Our target was a PadR family transcriptional regulator from an unclassified Vulcanisaeta: MSQKALNRLMAKLTKENLWIYVVKLLMERPMYGYEIAREVRERFNINITNVGVYVVLYKMERDGLVETFMSDGSKMYRLSRKPWSFG

We began with this nanobody: EVQLVESGGGLVQAGGSLRLFCAASGFILGDYPAAWLRQAPGKRREWVALINTVDETVYADSVKDRFTISRDNAKNTVSLQMNSLKPEDTAIYFCARLSFSSEALWGQGTQVTVSS

In silico complex, binder last:
């Protein structure tokens, strides 16, 4: 494996690439955080801890990419339908 | 000093095309996800397109098949090709670098005006 191919593989397996995979999942339907973590690992073969997924979800919510609501007593995530607030 | 600077905005007639550029300085843009967002007059900012470090992309439904986000790592830039422009695409367009370990970095924006 070339160094460039290895670097691309590591980028795909790193936390910096979670943003797009979370968006892709939530374009299908809203999900609980544990579902997102499972789907990221199983569907996209991303090696990341649950904590790492929740950090990205927190940043996405703070920055207006996702929003949360309560469903069956647990927090559920969906893509924000509101325009992103700058700030 | 780290910064993003957008360029390429202007006035264009409906149906026309425009290409925006986002130039990064002080860091390697290709190591991070990047996004384009826009803010229309009297409206809140909305996301438009996202590209990750391996060039996978997603688009807002309103621009899908008309806009293309792409990356040129040799020039340390991200661009947004905008085709079949409509008056509702009129907005200030912002480039953003997203990061797990740092705060998001934003440019100052570039104005796109689409006349009917």

Residues are numbered sequentially along each chain, without an antibody scheme. The site was largely helical, with the target's hydrophobic W19, I20 and V23 lying among polar residues such as E16, N17 and K59. The nanobody's CDR2 met the stretch from N17 to K24, CDR3 reached E16 and K59, and the framework rested on loop residues including L65 and W84. All the structures and effects we will discuss came from computation, and none was measured in the laboratory.

## Design 1: N52L

We start in CDR2 with N52L, which was predicted to be deleterious. The binder's asparagine had rested against I20 of the target, so leucine might seem a natural partner. Yet the variant could not be placed reliably, suggesting that a hydrophobic neighbour was not reason enough to give up the small polar amide.

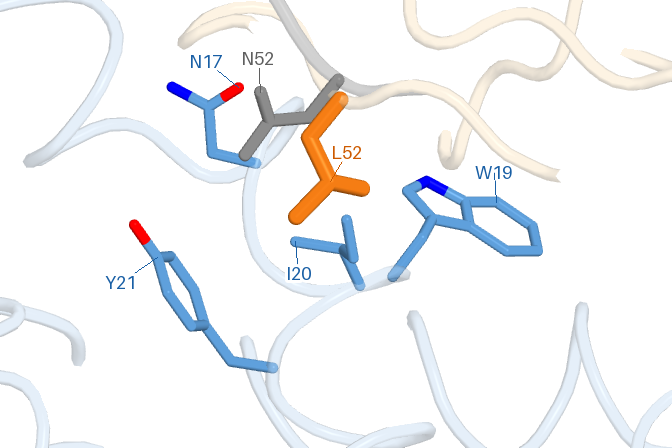
N52L laid onto the earlier pose, with the old side chain in gray, the new one in orange and target residues N17, W19, I20 and Y21 in blue. In every panel, a dashed line is a polar contact in that particular model; the text follows the consensus of the predictions, so the two can differ.

## Design 2: N52R

With N52R at the same position, the modelled interface deteriorated. No dependable binding geometry emerged, but a long, charged arginine may have been hard to accommodate where asparagine had met the target's I20.

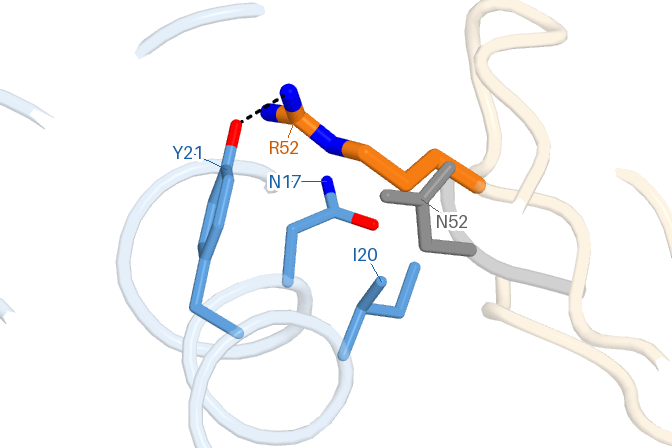
N52R beside target residues N17, I20 and Y21.

## Design 3: F100K

Turning to CDR3, F100K was expected to give a weaker binder. The phenylalanine had lain against the target's K15, V55 and V56, while its backbone hydrogen-bonded to E16 and K59. The variant's placement was uncertain. Lysine presumably covered the valines less well than a ring, and it would have brought positive charge toward two target lysines.

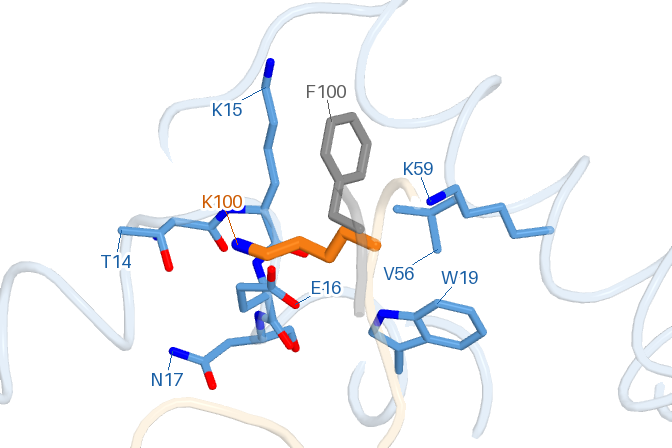
F100K laid onto the earlier pose, with target residues including K15, E16, V56 and K59.

## Design 4: L98F, F100W and A104P

Three CDR3 substitutions came together, L98F, F100W and A104P, and the modelled interface improved. At binder position 98, phenylalanine kept leucine's contact with the target's W19 and also reached L65. Tryptophan at 100 lay against K15, E16 and V55 and retained the backbone hydrogen bond to E16, though the V56 contact and the bond to K59 were lost. Proline at 104 settled against the target's D63, which alanine had only grazed.

Larger rings may have filled the surface better, and proline may have stiffened the loop. The whole pose also shifted, however, and we cannot credit any single substitution from this comparison. All three entered the baseline, our best design so far.

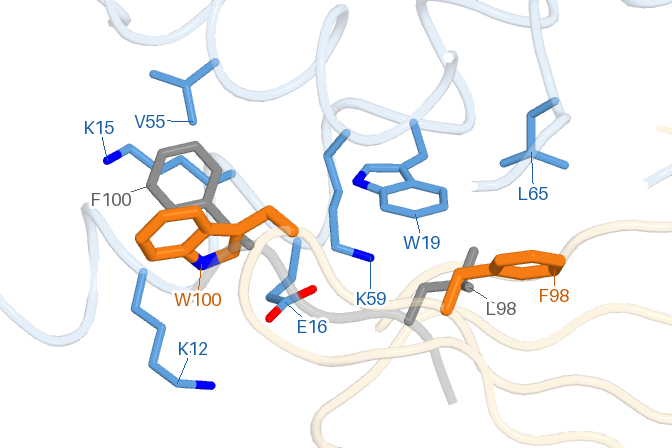
F100W and L98F among target residues including K15, E16, W19, V55 and L65.

## Design 5: N52H

On this new baseline, N52H was predicted to be deleterious. The binder's asparagine now touched both N17 and I20 of the target, whereas histidine yielded no trustworthy arrangement. Since hydrophobic, charged and polar aromatic replacements had all fallen short, the likely requirement was asparagine's particular size and shape.

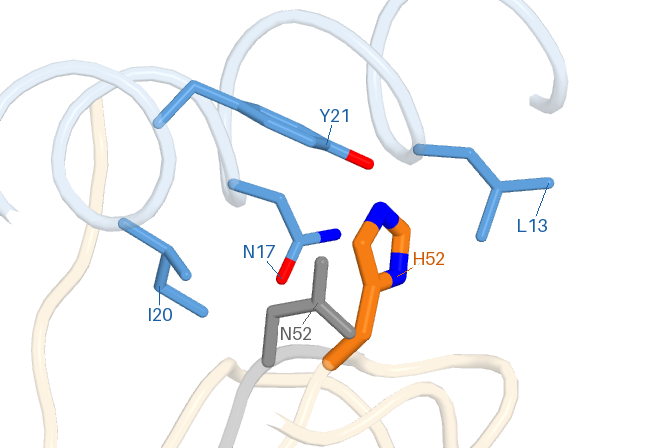
N52H with target residues L13, N17, I20 and Y21.

## Design 6: S102T

The CDR3 substitution S102T was predicted to be neutral. Serine and threonine both hydrogen-bonded to the target's K59 through the backbone, so the extra methyl group apparently had little to add or disturb. The baseline kept serine.

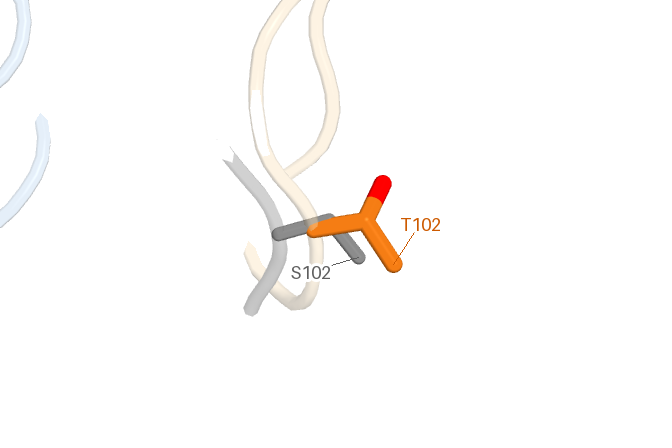
S102T, with no target residue near enough to be drawn.

## Design 7: W100F

W100F restored the original residue at this position, and the modelled interface deteriorated. Tryptophan had spanned the target's K15, E16 and V55, and with phenylalanine the complex was no longer well defined. This isolated one of the three earlier substitutions: alongside the binder's F98 and P104, tryptophan mattered, perhaps because its broader ring covered more surface.

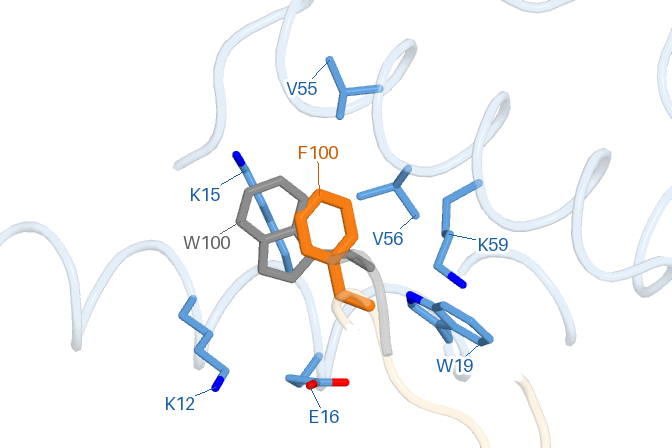
W100F among target residues including K15, E16, V55 and K59.

## Design 8: S99P

Next door, S99P was expected to make a far weaker binder. The serine had formed a hydrogen bond to the target's E16 and another, through its backbone, to K59. Proline lacks both the hydroxyl and the backbone NH, and it restricts how the chain can bend. With no reliable structure for the variant, a distorted CDR3 is only a plausible explanation.

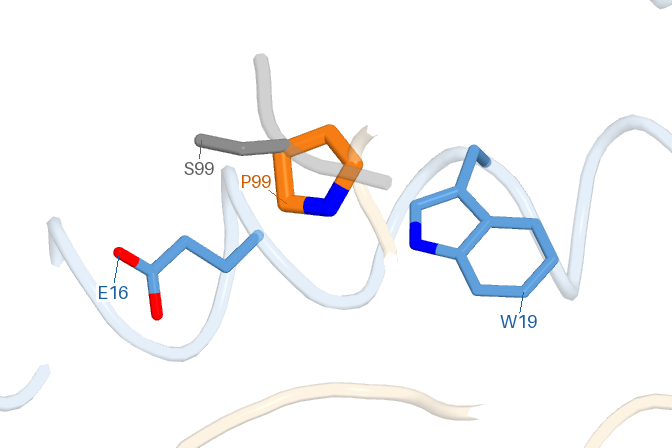
S99P beside target residues E16 and W19.

## Design 9: Y32L, N52Q and S99D

When Y32L, N52Q and S99D changed all three CDRs at once, the modelled interface deteriorated sharply. In the baseline, the binder's Y32 had only brushed the target's E16, N52 had rested on N17 and I20, and S99 had bonded to E16 and K59. The variant found no convincing fit, and this design alone could not tell us which substitution was responsible.

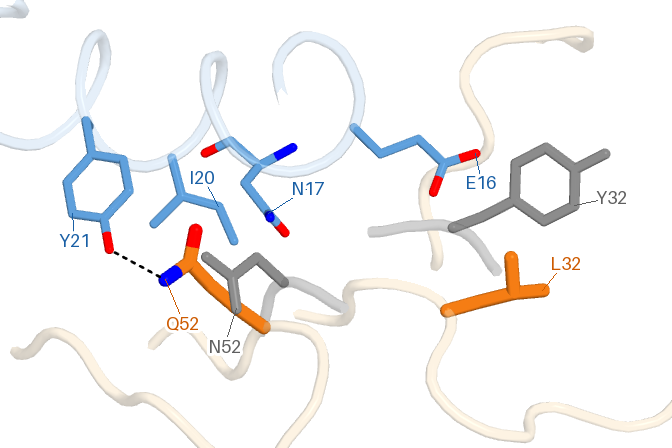
N52Q and Y32L with target residues E16, N17, I20 and Y21.

## Design 10: S99D

Taken alone, S99D was predicted to be strongly deleterious. It replaced a hydroxyl that had bonded to the target's E16 with a carboxylate likely to repel that glutamate, and the binder's position became uncertain. This substitution could therefore have accounted for the previous result, although that does not show Y32L or N52Q to be harmless.

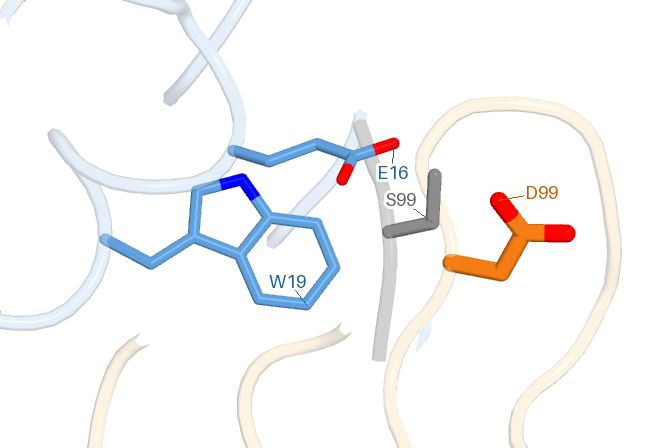
S99D next to target residues E16 and W19.

## Design 11: E56K

Back in CDR2, the charge reversal E56K was expected to give a stronger binder. Locally, this was surprising: glutamate had leaned on the target's Y21 and hydrogen-bonded to it, while lysine only skimmed I20 and Y21.

The gains appeared elsewhere. The binder's V58 came against the target's Y21, and the target's K24 acquired a hydrogen bond from the backbone of Y59 and a salt bridge with D61. Removing the glutamate may have let this stretch of the nanobody settle differently against the helix. K56 joined the baseline.

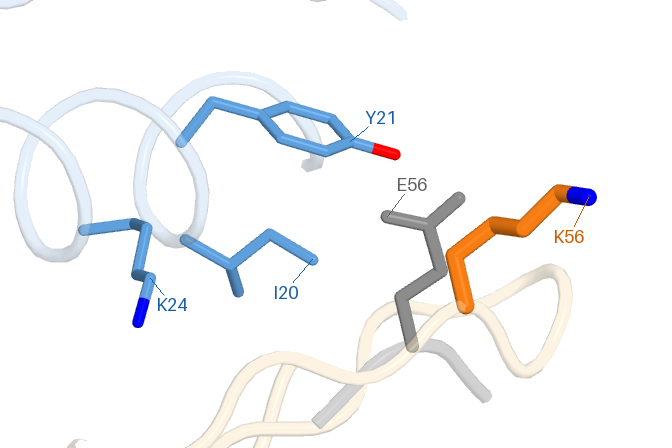
E56K with target residues I20, Y21 and K24.

## Design 12: V58F, F98Y and S102P

The combination of V58F, F98Y and S102P was predicted to be highly deleterious. The binder's V58 had fitted against the target's I20, Y21 and K24, F98 against W19 and L65, and the backbone of S102 had bonded to K59. Crowding at 58, a hydroxyl in hydrophobic surroundings at 98 or a constrained backbone at 102 could each have hurt. No credible complex emerged, and the causes could not be separated.

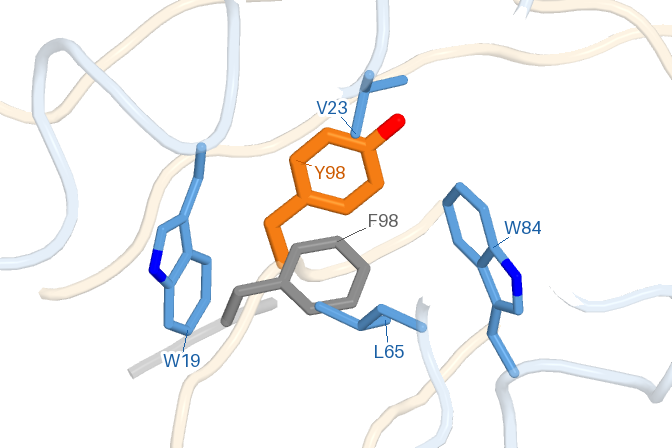
F98Y among target residues W19, V23, L65 and W84.

## Design 13: L50V, F98Y and S99T

With L50V, F98Y and S99T, the modelled interface deteriorated severely. The binder's L50 had covered the target's I20 and V23, and F98 had met W19 and L65, while S99 by now made only glancing contacts. Valine shortens the reach, tyrosine adds polarity and threonine adds a branch near the backbone, but the variant could not be positioned with confidence. F98Y was shared with the preceding design, which made it a suspect, though it was never tested alone.

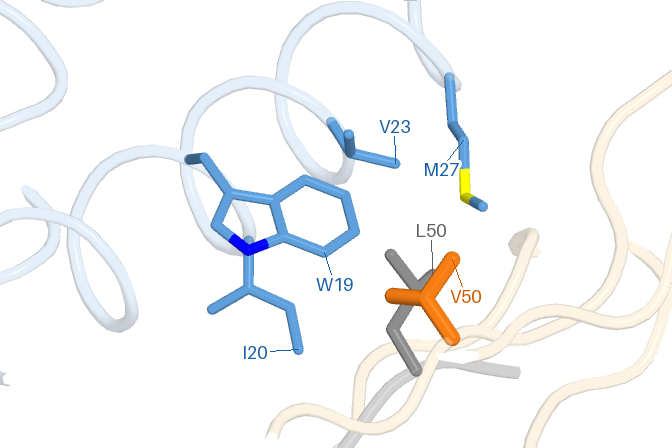
L50V with target residues W19, I20, V23 and M27.

## Design 14: K56D

K56D put an acid back at position 56 and left the modelled interface about as good as before. Unlike the loosely placed lysine, aspartate rested on the target's Y21 and hydrogen-bonded to it. The binder also gained hydrogen bonds from N52 to Y21 and from S99 to E16, along with packing of T53 on N17. In exchange, its framework lost contacts, Q39 with the target's W84 and W47 with L65 and L79.

These changes apparently cancelled out, so positive charge was unlikely to explain the earlier benefit of E56K. Lysine stayed in the baseline.

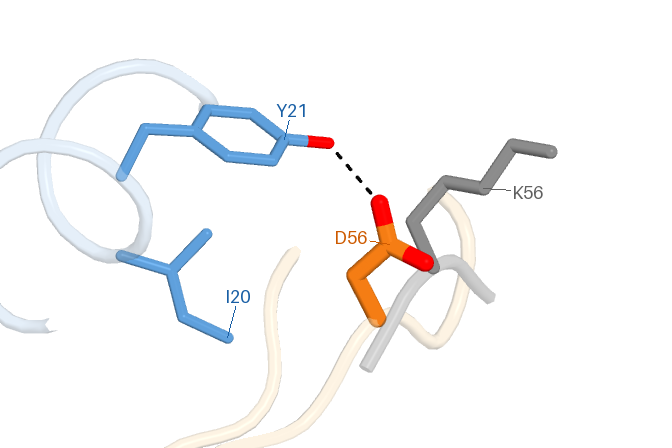
K56D beside target residues I20 and Y21.

## Design 15: T53V

A much weaker binder was expected from T53V in CDR2. Threonine had hydrogen-bonded to the target's N17 through both side chain and backbone. Valine has nearly the same shape but no hydroxyl, and it gave no reliable placement, which points to that polar interaction as an anchor.

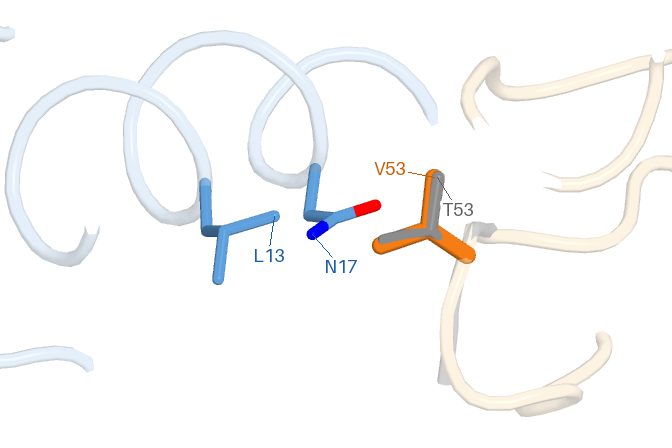
T53V laid onto the earlier pose, with target residues L13 and N17.

## Design 16: P104Y

P104Y, near the end of CDR3, was predicted to be strongly deleterious. The compact proline had sat against the target's D63, and with tyrosine the binding geometry was unresolved. The large ring may have lacked room, or the loop may have depended on proline's rigidity.

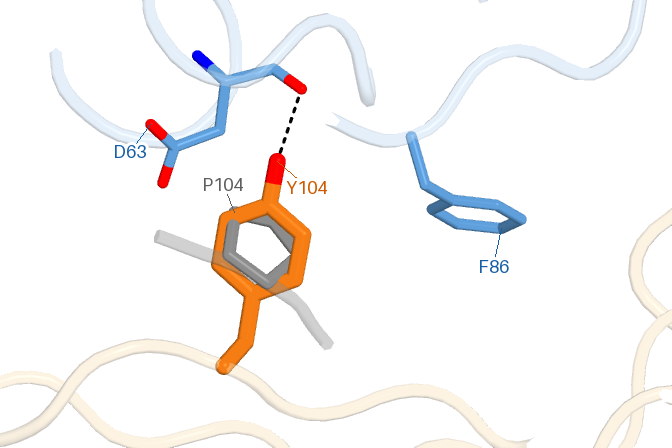
P104Y with target residues D63 and F86.

## Design 17: S99G

S99G removed the side chain altogether and was predicted to be beneficial. Where serine had only grazed the target's E16, W19, K59 and D63, glycine made a backbone hydrogen bond to K59. The binder's S101 also gained backbone and side-chain hydrogen bonds to E16, although its Q39 lost contact with the target's W84.

Recall that proline and aspartate had each fared badly here, as had a combination containing threonine. A need for little bulk and an adaptable backbone would fit all these results. Glycine was carried forward.

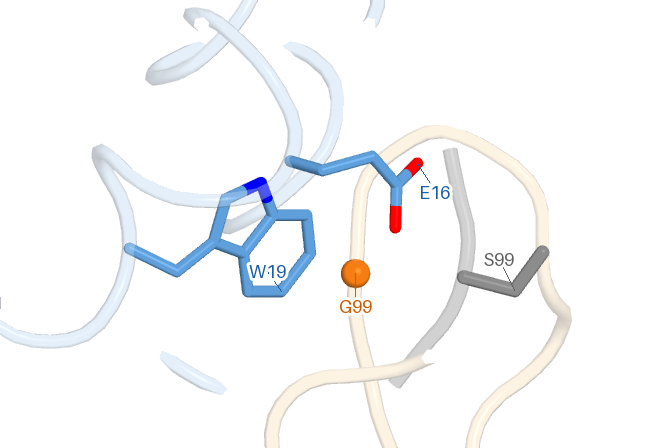
S99G beside target residues E16 and W19.

## What this target wants from a binder

The best design overall carried E56K, L98F, S99G, F100W and A104P: EVQLVESGGGLVQAGGSLRLFCAASGFILGDYPAAWLRQAPGKRREWVALINTVDKTVYADSVKDRFTISRDNAKNTVSLQMNSLKPEDTAIYFCARFGWSSEPLWGQGTQVTVSS

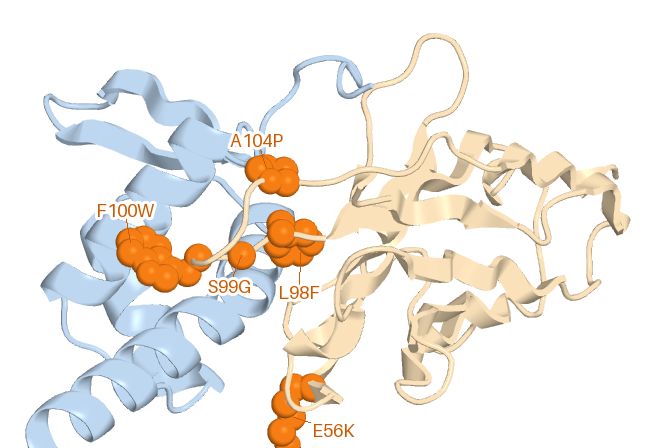
The whole final complex, with the target in pale blue, the binder in pale orange and the side chains that differ from the start as orange spheres.

It was expected to be a far stronger binder than the starting nanobody, although its interface was predicted with only moderate confidence.

In CDR3, the predictions favored broad aromatic side chains on either side of a glycine. The binder's F98 lay against the target's W19 and L65, and W100 against K15, E16, V55, V56 and K59. Hydrogen bonds, mostly from the backbone, tied positions 99 to 102 to E16 and K59, while a compact P104 met D63.

In CDR2, they favored small polar residues facing the target's N17, namely asparagine at 52 and threonine at 53. Hydrophobic L50 and V58 covered the area around the target's I20, and Y59 and the nearby D61 held K24. Position 56 accepted either lysine or aspartate. The framework's W47 and W106 extended the hydrophobic contact around the target's L65, though neither was varied.

The predictions argued against larger or more hydrophobic residues at binder position 52, losing the hydroxyl at 53, proline or aspartate at 99, lysine or a smaller ring at 100, and tyrosine at 104. The substitutions tried at 32, 50 and 58, along with F98Y, S99T and S102P, fared badly only in combinations, so their individual effects remained open.